# Mutating a minibinder against a DUF1569 domain-containing protein

The target was a DUF1569 domain-containing protein from Bacteroidota.

Target sequence: MKSIFEKEALEEILTRIGQLQPNAERQWGKMNVEQMLAHCNETMLVVTDQKTTKRSLLGRIIGPIFKKDYLGEKPLRRNSPTNPQFVVVDERVFAREKELLMTLVKQFSQGGEAKCTKQAHSFFGPFTPKEWGTSTYKHLDHHLQQFGA

Starting binder: MLTPREQRVVDEGKRMVREHLEEHGDSPEALDELVRQAAQLVADFRGLNVEDVVAVAEGMIYA

A model of the two together, with the target as the first chain:
């Protein structure tokens, strides 16, 4: 499993983000590309401790059952609704969101496992720093594929 | 921090999950039913529509 804390994985993700264009077409879902970037920014703000998140009551009940698959090799399911805490429906500016995402991903990756948030994942509960590294890569990879990157 | 009522719902939900897995296993069909049962428990507690709770759970699990 790739981790965003690995230099090669960071460089790959930054290259893929950099290749996105304002007219990139989504392959699934309902967000446009700037809304997807903003969605990713909202999740990156949580893992860098710049935004707080609340634990889901349902996640406390069933989250453990699905955590292994979420952290595993199986790709994330397409066309699933987004966690309401991270839904973006308003207008966004592509260039601003792209620049911010590259900044936050660099910050998170270069801060390393020692600087991971101590917050629990909203649905799955506590993650180890290693789990944050792999799940962050997987989540970014999913949304980049969503837009052909 | 969970309220006492929230904690009771979580405890009931976890018991329901354990019993469902023991009786029905973890096939895709069994897990789909489990998600719906847990979503129903939460929807009843929160006064929400169960279909909305299921949709959110699927989004949280898979995106």
């Amino acid at each position: 499993m790739k981790s965003i804390f690995e230099k090669e994985a960071l460089e790959e993700i930054l290259t893929r983000i950099g290749q996105l264009q304002p007219n990139a077409e989504r392959q699934w879902g309902k967000m446009n590309v700037e809304q997807m970037l903003a969605h990713c920014n909202e999740t990156m703000l949580v893992v860098t401790d710049q935004k707080t998140t609340k634990r889901s009551l349902l996640g406390r009940i069933i989250g453990p059952i699905f955590k292994k698959d979420y952290l595993g090799e199986k790709p994330l399911r397409r066309n699933s609704p987004t966690n309401p805490q991270f839904v973006v429906v308003d207008e966004r500016v592509f260039a601003r969101e792209k620049e911010l995402l590259m900044t936050l991903v660099k910050q998170f990756s270069q801060g390393g496992e020692a600087k991971c948030t101590k917050q629990a994942h909203s649905f799955f509960g506590p993650f180890t720093p290693k789990e944050w590294g792999t799940s962050t890569y997987k989540h970014l990879d999913h949304h980049l594929q969503q837009f052909g990157a | 921090m969970l309220t006492p009522r929230e904690q009771r719902v979580v405890d009931e939900g976890k018991r329901m999950v354990r019993e469902h897995l023991e009786e029905h296993g973890d096939s895709p069909e069994a897990l789909d039913e489990l998600v719906r049962q847990a979503a129903q428990l939460v929807a009843d507690f929160r006064g929400l529509n169960v279909e909305d709770v299921v949709a959110v759970a699927e989004g949280m699990i898979y995106a």

All structures and binding changes were computed rather than measured, and reflect how a prediction judged each variant's interface.

## V17Y/M60L

Modelled with the target, the V17Y/M60L variant seemed a far weaker binder than the starting design, which remained the running best. On helix 1, tyrosine kept valine's contact with target I65 and reached target I61. On helix 3, leucine lay against target N83 and F123, as methionine had. These contacts did not explain the drop, and neither mutation could be blamed alone.

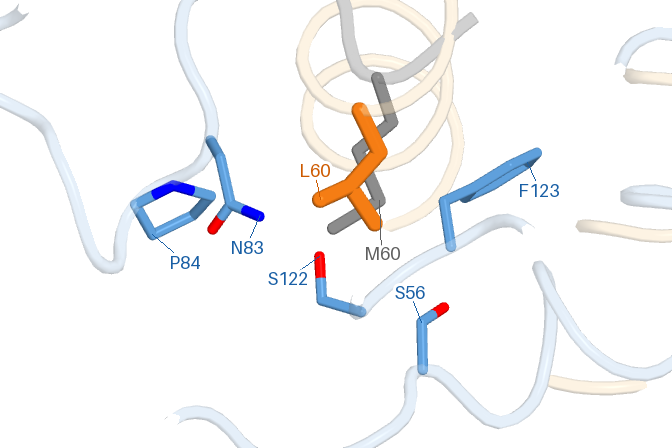
M60L, with the old side chain gray, the new one orange, and target residues including N83 and F123 blue. Here and below, any dashes link polar atoms that lie close in one sampled model; only those that persist from model to model count as bonds in the text.

## V42I

Bearing V42I, the binder was predicted to hold the target with about the same strength. Valine on helix 2 rested against target L58, and the larger isoleucine also reached target L57 and I61. The extra methyl group apparently fitted without adding much, and valine stayed.

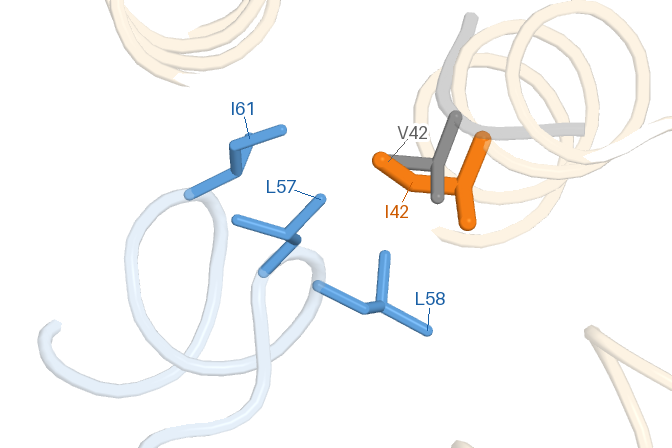
V42I beside target L57, L58 and I61.

## E6F/L31F

Predicted affinity fell sharply after E6F/L31F, relative to the running best. On helix 1, F6 met target L57 as glutamate had, while on helix 2, F31 added target I65 to leucine's contact with target F66. Binder A63 lost its backbone hydrogen bond to target H139, but a later variant lost it harmlessly, so the cause remained unclear.

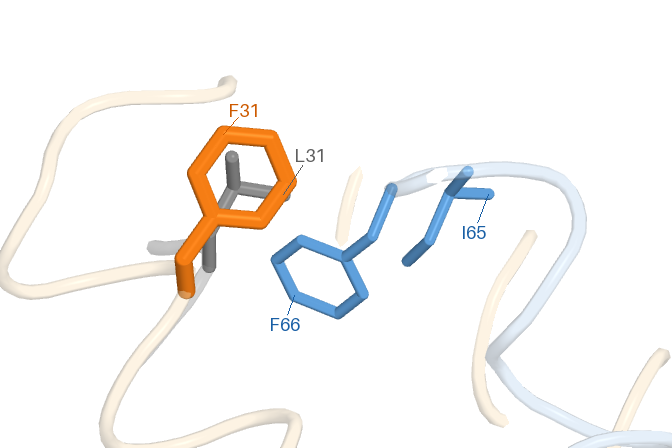
L31F with target I65 and F66.

## L34Q/V35L

Variant L34Q/V35L was computed to be roughly affinity-preserving and was not kept. On helix 2, Q34 gave up leucine's contact with target I65 and only grazed target I62, while L35 kept target F66 but left I62. Binder L21 and L31 picked up target I65, perhaps compensating.

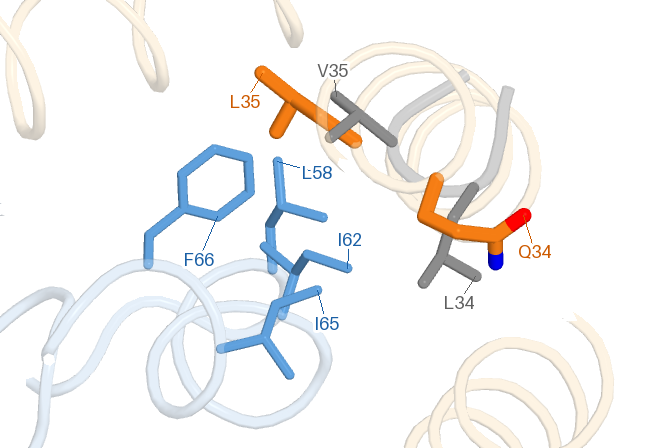
L34Q/V35L among target L58, I62, I65 and F66.

## A38V/M60F

With A38V/M60F, recognition of the target was expected to continue much as before. On helix 2, valine settled against target L58, I61 and I62, which alanine had only brushed. Phenylalanine added target H121 to methionine's contacts. Binder L34 and A63 lost their holds on target I65 and H139, respectively, possibly cancelling those gains. The starting design stayed.

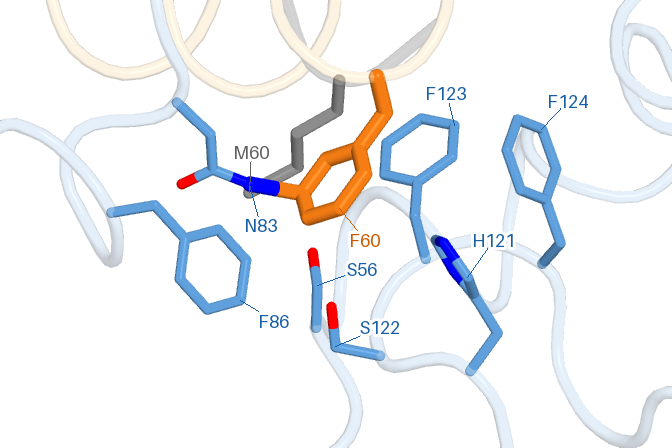
M60F near target N83, H121 and F123.

## V10W/G59S

The V10W/G59S variant engaged the target more strongly in the prediction and became the running best. Valine on helix 1 had touched target R60; tryptophan lay across target R60 and I61 and hydrogen-bonded to the R60 backbone, as its ring NH allows. On helix 3, glycine had skimmed target S80 and P81, whereas serine found no lasting partner. Binder D32 also gained a salt bridge to target R77, though helix 3 shed some contacts. Tryptophan seemed the likelier contributor, but was never tested alone.

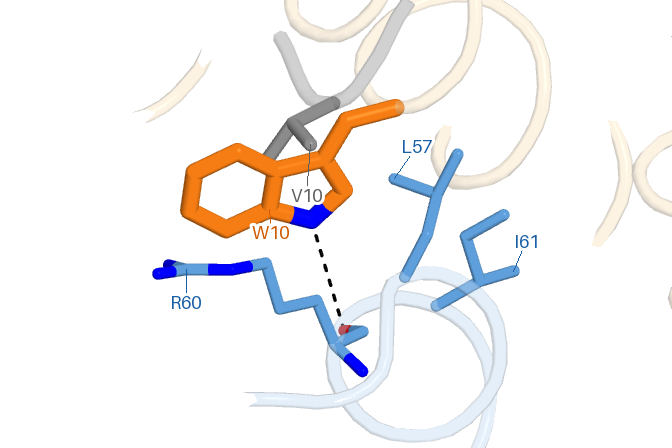
V10W alongside target L57, R60 and I61.

## A63G

In the modelled complex, A63G appeared a stronger binder, and it was carried forward. In the running best, the terminal alanine had leaned on target H142 and made a backbone hydrogen bond to it. Glycine only brushed target H39, L76, H139, H142 and H143. The contacts did not account for the gain, though a smaller, more flexible terminus may have sat more easily among the histidines.

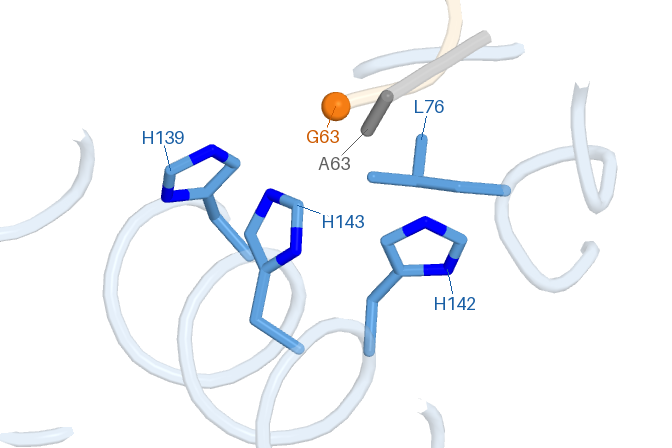
A63G near target L76, H139, H142 and H143.

## I61A

Carrying I61A, the binder was predicted to bind far less strongly. Isoleucine on helix 3 had spanned target F66 and F123; alanine touched target F123 and F124 but no longer F66. Binder M60 lost target F123, and binder D32 lost its salt bridge. A large hydrophobic side chain here probably seated the helix against these aromatic rings.

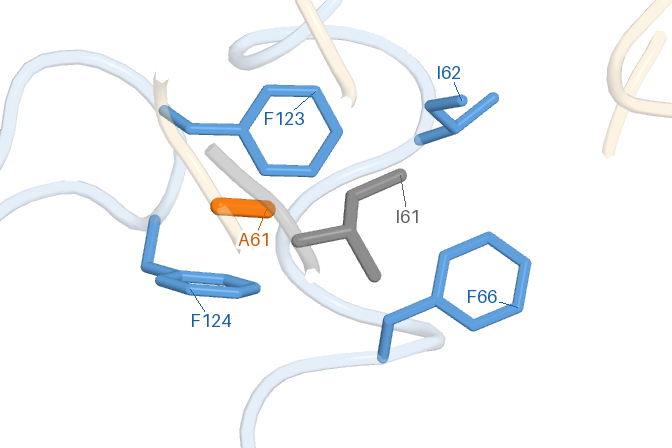
I61A with target I62, F66, F123 and F124.

## L2Q/Y62E

Computed affinity dropped steeply following L2Q/Y62E, and the binder shifted on the target. Near the N-terminus, glutamine lost leucine's contact with target R60. On helix 3, Y62 had lain against target R77 and N79, with a backbone hydrogen bond to target H142; glutamate merely skimmed target L76 and S80. Either loss of nonpolar surface could have loosened the interface.

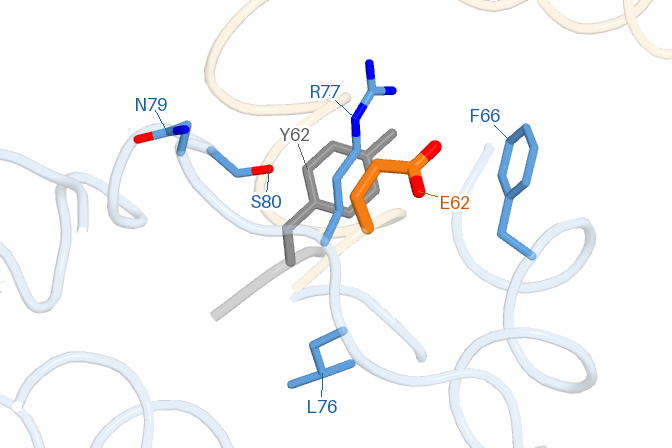
Y62E near target L76, R77, N79 and S80.

## A38S

The prediction classed A38S as essentially affinity-preserving, and alanine stayed. Serine, like alanine, scarcely reached target L58, I61 and I62, suggesting that a small hydroxyl was tolerated at this loosely contacting position.

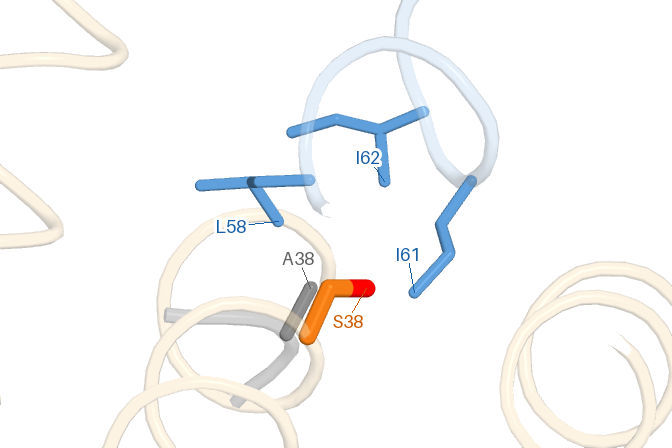
A38S opposite target L58, I61 and I62.

## M60Y

Recognition was expected to deteriorate with M60Y. Tyrosine kept methionine's contact with target F123, added target H121 and hydrogen-bonded to target S122. Meanwhile, binder Y62 traded its backbone hydrogen bond to target H142 for one to the backbone of target R77. The rigid ring may have nudged the end of helix 3, at a cost its new contacts did not repay.

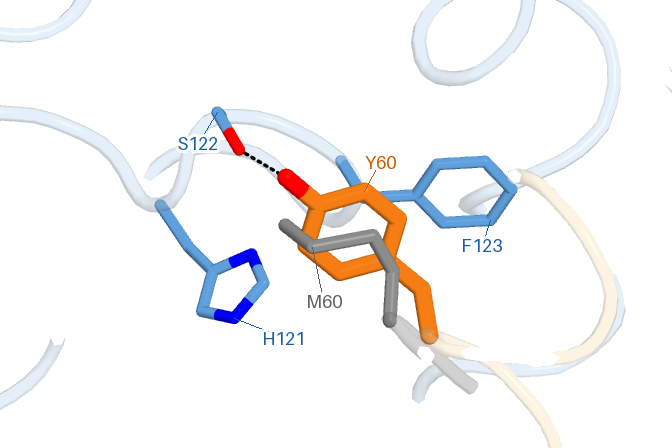
M60Y beside target H121, S122 and F123.

## V53A/I61E

As modelled, V53A/I61E engaged the target far less strongly than the running best did, and in a different orientation. On helix 3, A53 lost valine's faint contact with target L58. E61 abandoned target F66 and F123 for a salt bridge with target R60. Burying a carboxylate among phenylalanines is costly, which plausibly drove the rearrangement, although I61E was not tested alone.

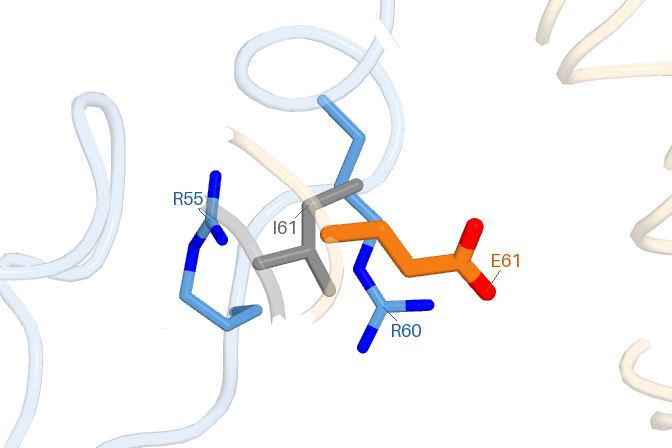
I61E with target R55 and R60, the old binder superimposed on the new pose.

## R46D

The modelled R46D variant seemed little different as a binder and was not adopted. Arginine on helix 2 had only grazed target L57, and aspartate made no persistent contact. The position was presumably too peripheral for the charge reversal to matter.

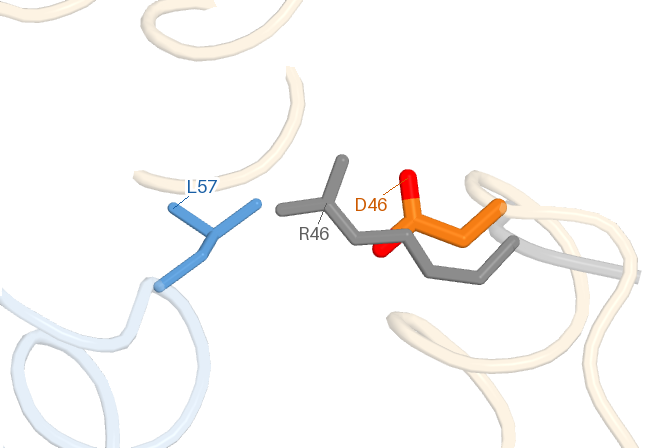
R46D near target L57.

## L34Y/E58Q

With L34Y/E58Q, the binder was predicted to bind far more weakly. Binder L34 had rested on target I65, and E58, on helix 3, had just reached target N79. The variant could not be placed reliably, leaving no new contacts to interpret. Crowding by the bulky tyrosine was only a possibility.

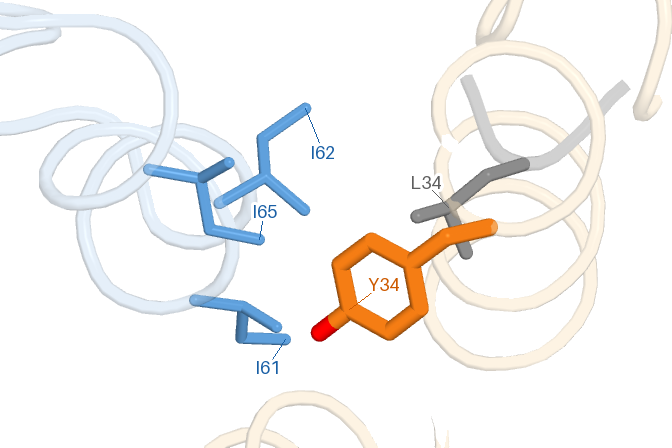
L34Y with target I61, I62 and I65.

## F45Y/E58D

Against the running best, predicted affinity decreased greatly after F45Y/E58D. On helix 2, tyrosine kept phenylalanine's contact with target L57, while aspartate exchanged glutamate's slight touch on target N79 for one on target P81. Such small differences did not explain the loss or identify the mutation responsible.

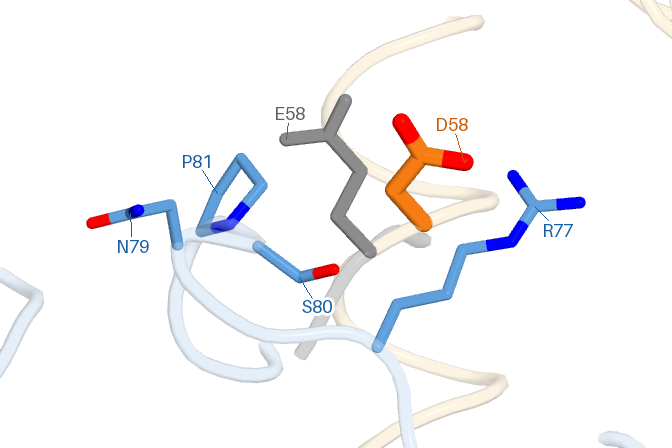
E58D near target R77, N79, S80 and P81.

## A39G/E58R

Variant A39G/E58R was computed to be affinity-enhancing and became the running best. Glycine on helix 2 only brushed target L58, as alanine had. Arginine turned glutamate's marginal contact with target N79 into a hydrogen bond, despite the nearby positive charge of target R77, and binder V17 regained contact with target I61. Arginine's reach may have outweighed the repulsion, but its effect was not separated from glycine's.

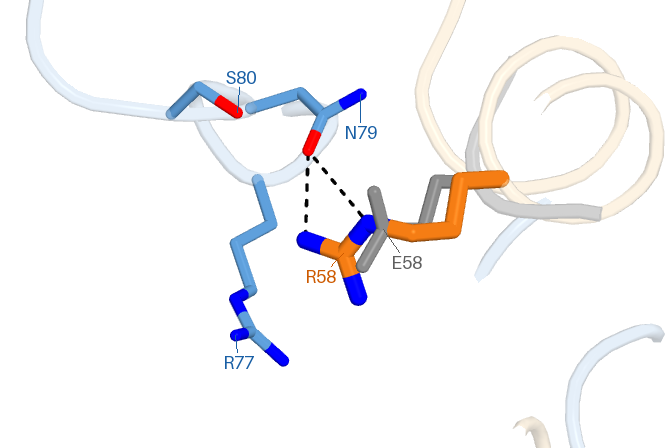
E58R beside target R77, N79 and S80.

## The final design: V10W/A39G/E58R/G59S/A63G

The best design overall carried V10W/A39G/E58R/G59S/A63G. It was predicted to bind far better than the starting design, with a confidently modelled interface.

Final binder: MLTPREQRVWDEGKRMVREHLEEHGDSPEALDELVRQAGQLVADFRGLNVEDVVAVARSMIYG

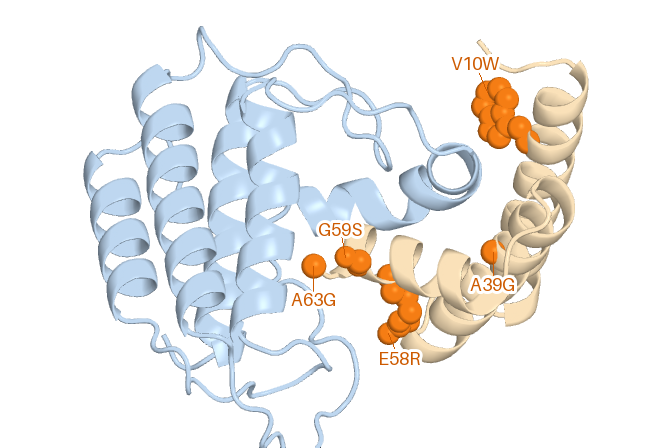
The final complex, with the target pale blue, the binder pale orange and side chains that differ from the start as orange spheres.

The predictions favored hydrophobic cover for the target's helical stretch from L57 to F66, supplied by binder L2, V9, W10, V17, L31, L34, V35, V42 and F45. Tryptophan at position 10 offered both a broad ring and a hydrogen bond donor. On helix 3, they favored a large aliphatic side chain at 61 between target F66 and F123, flexible methionine over tyrosine at 60, and tyrosine at 62 against target R77 and N79. That polar target loop also paired with binder D32 and R58, and glycine was preferred to alanine at the binder's C-terminus.

Binder positions 38, 42 and 46 tolerated the single mutations tried without predicted benefit. The clearest changes to avoid were shrinking binder I61 and placing tyrosine at 60. Paired mutations also cautioned against glutamate at 61 or 62 and, less specifically, against new aromatics at 6, 17, 31 or 34 and against F45Y/E58D. Added contacts alone were a poor guide to predicted binding.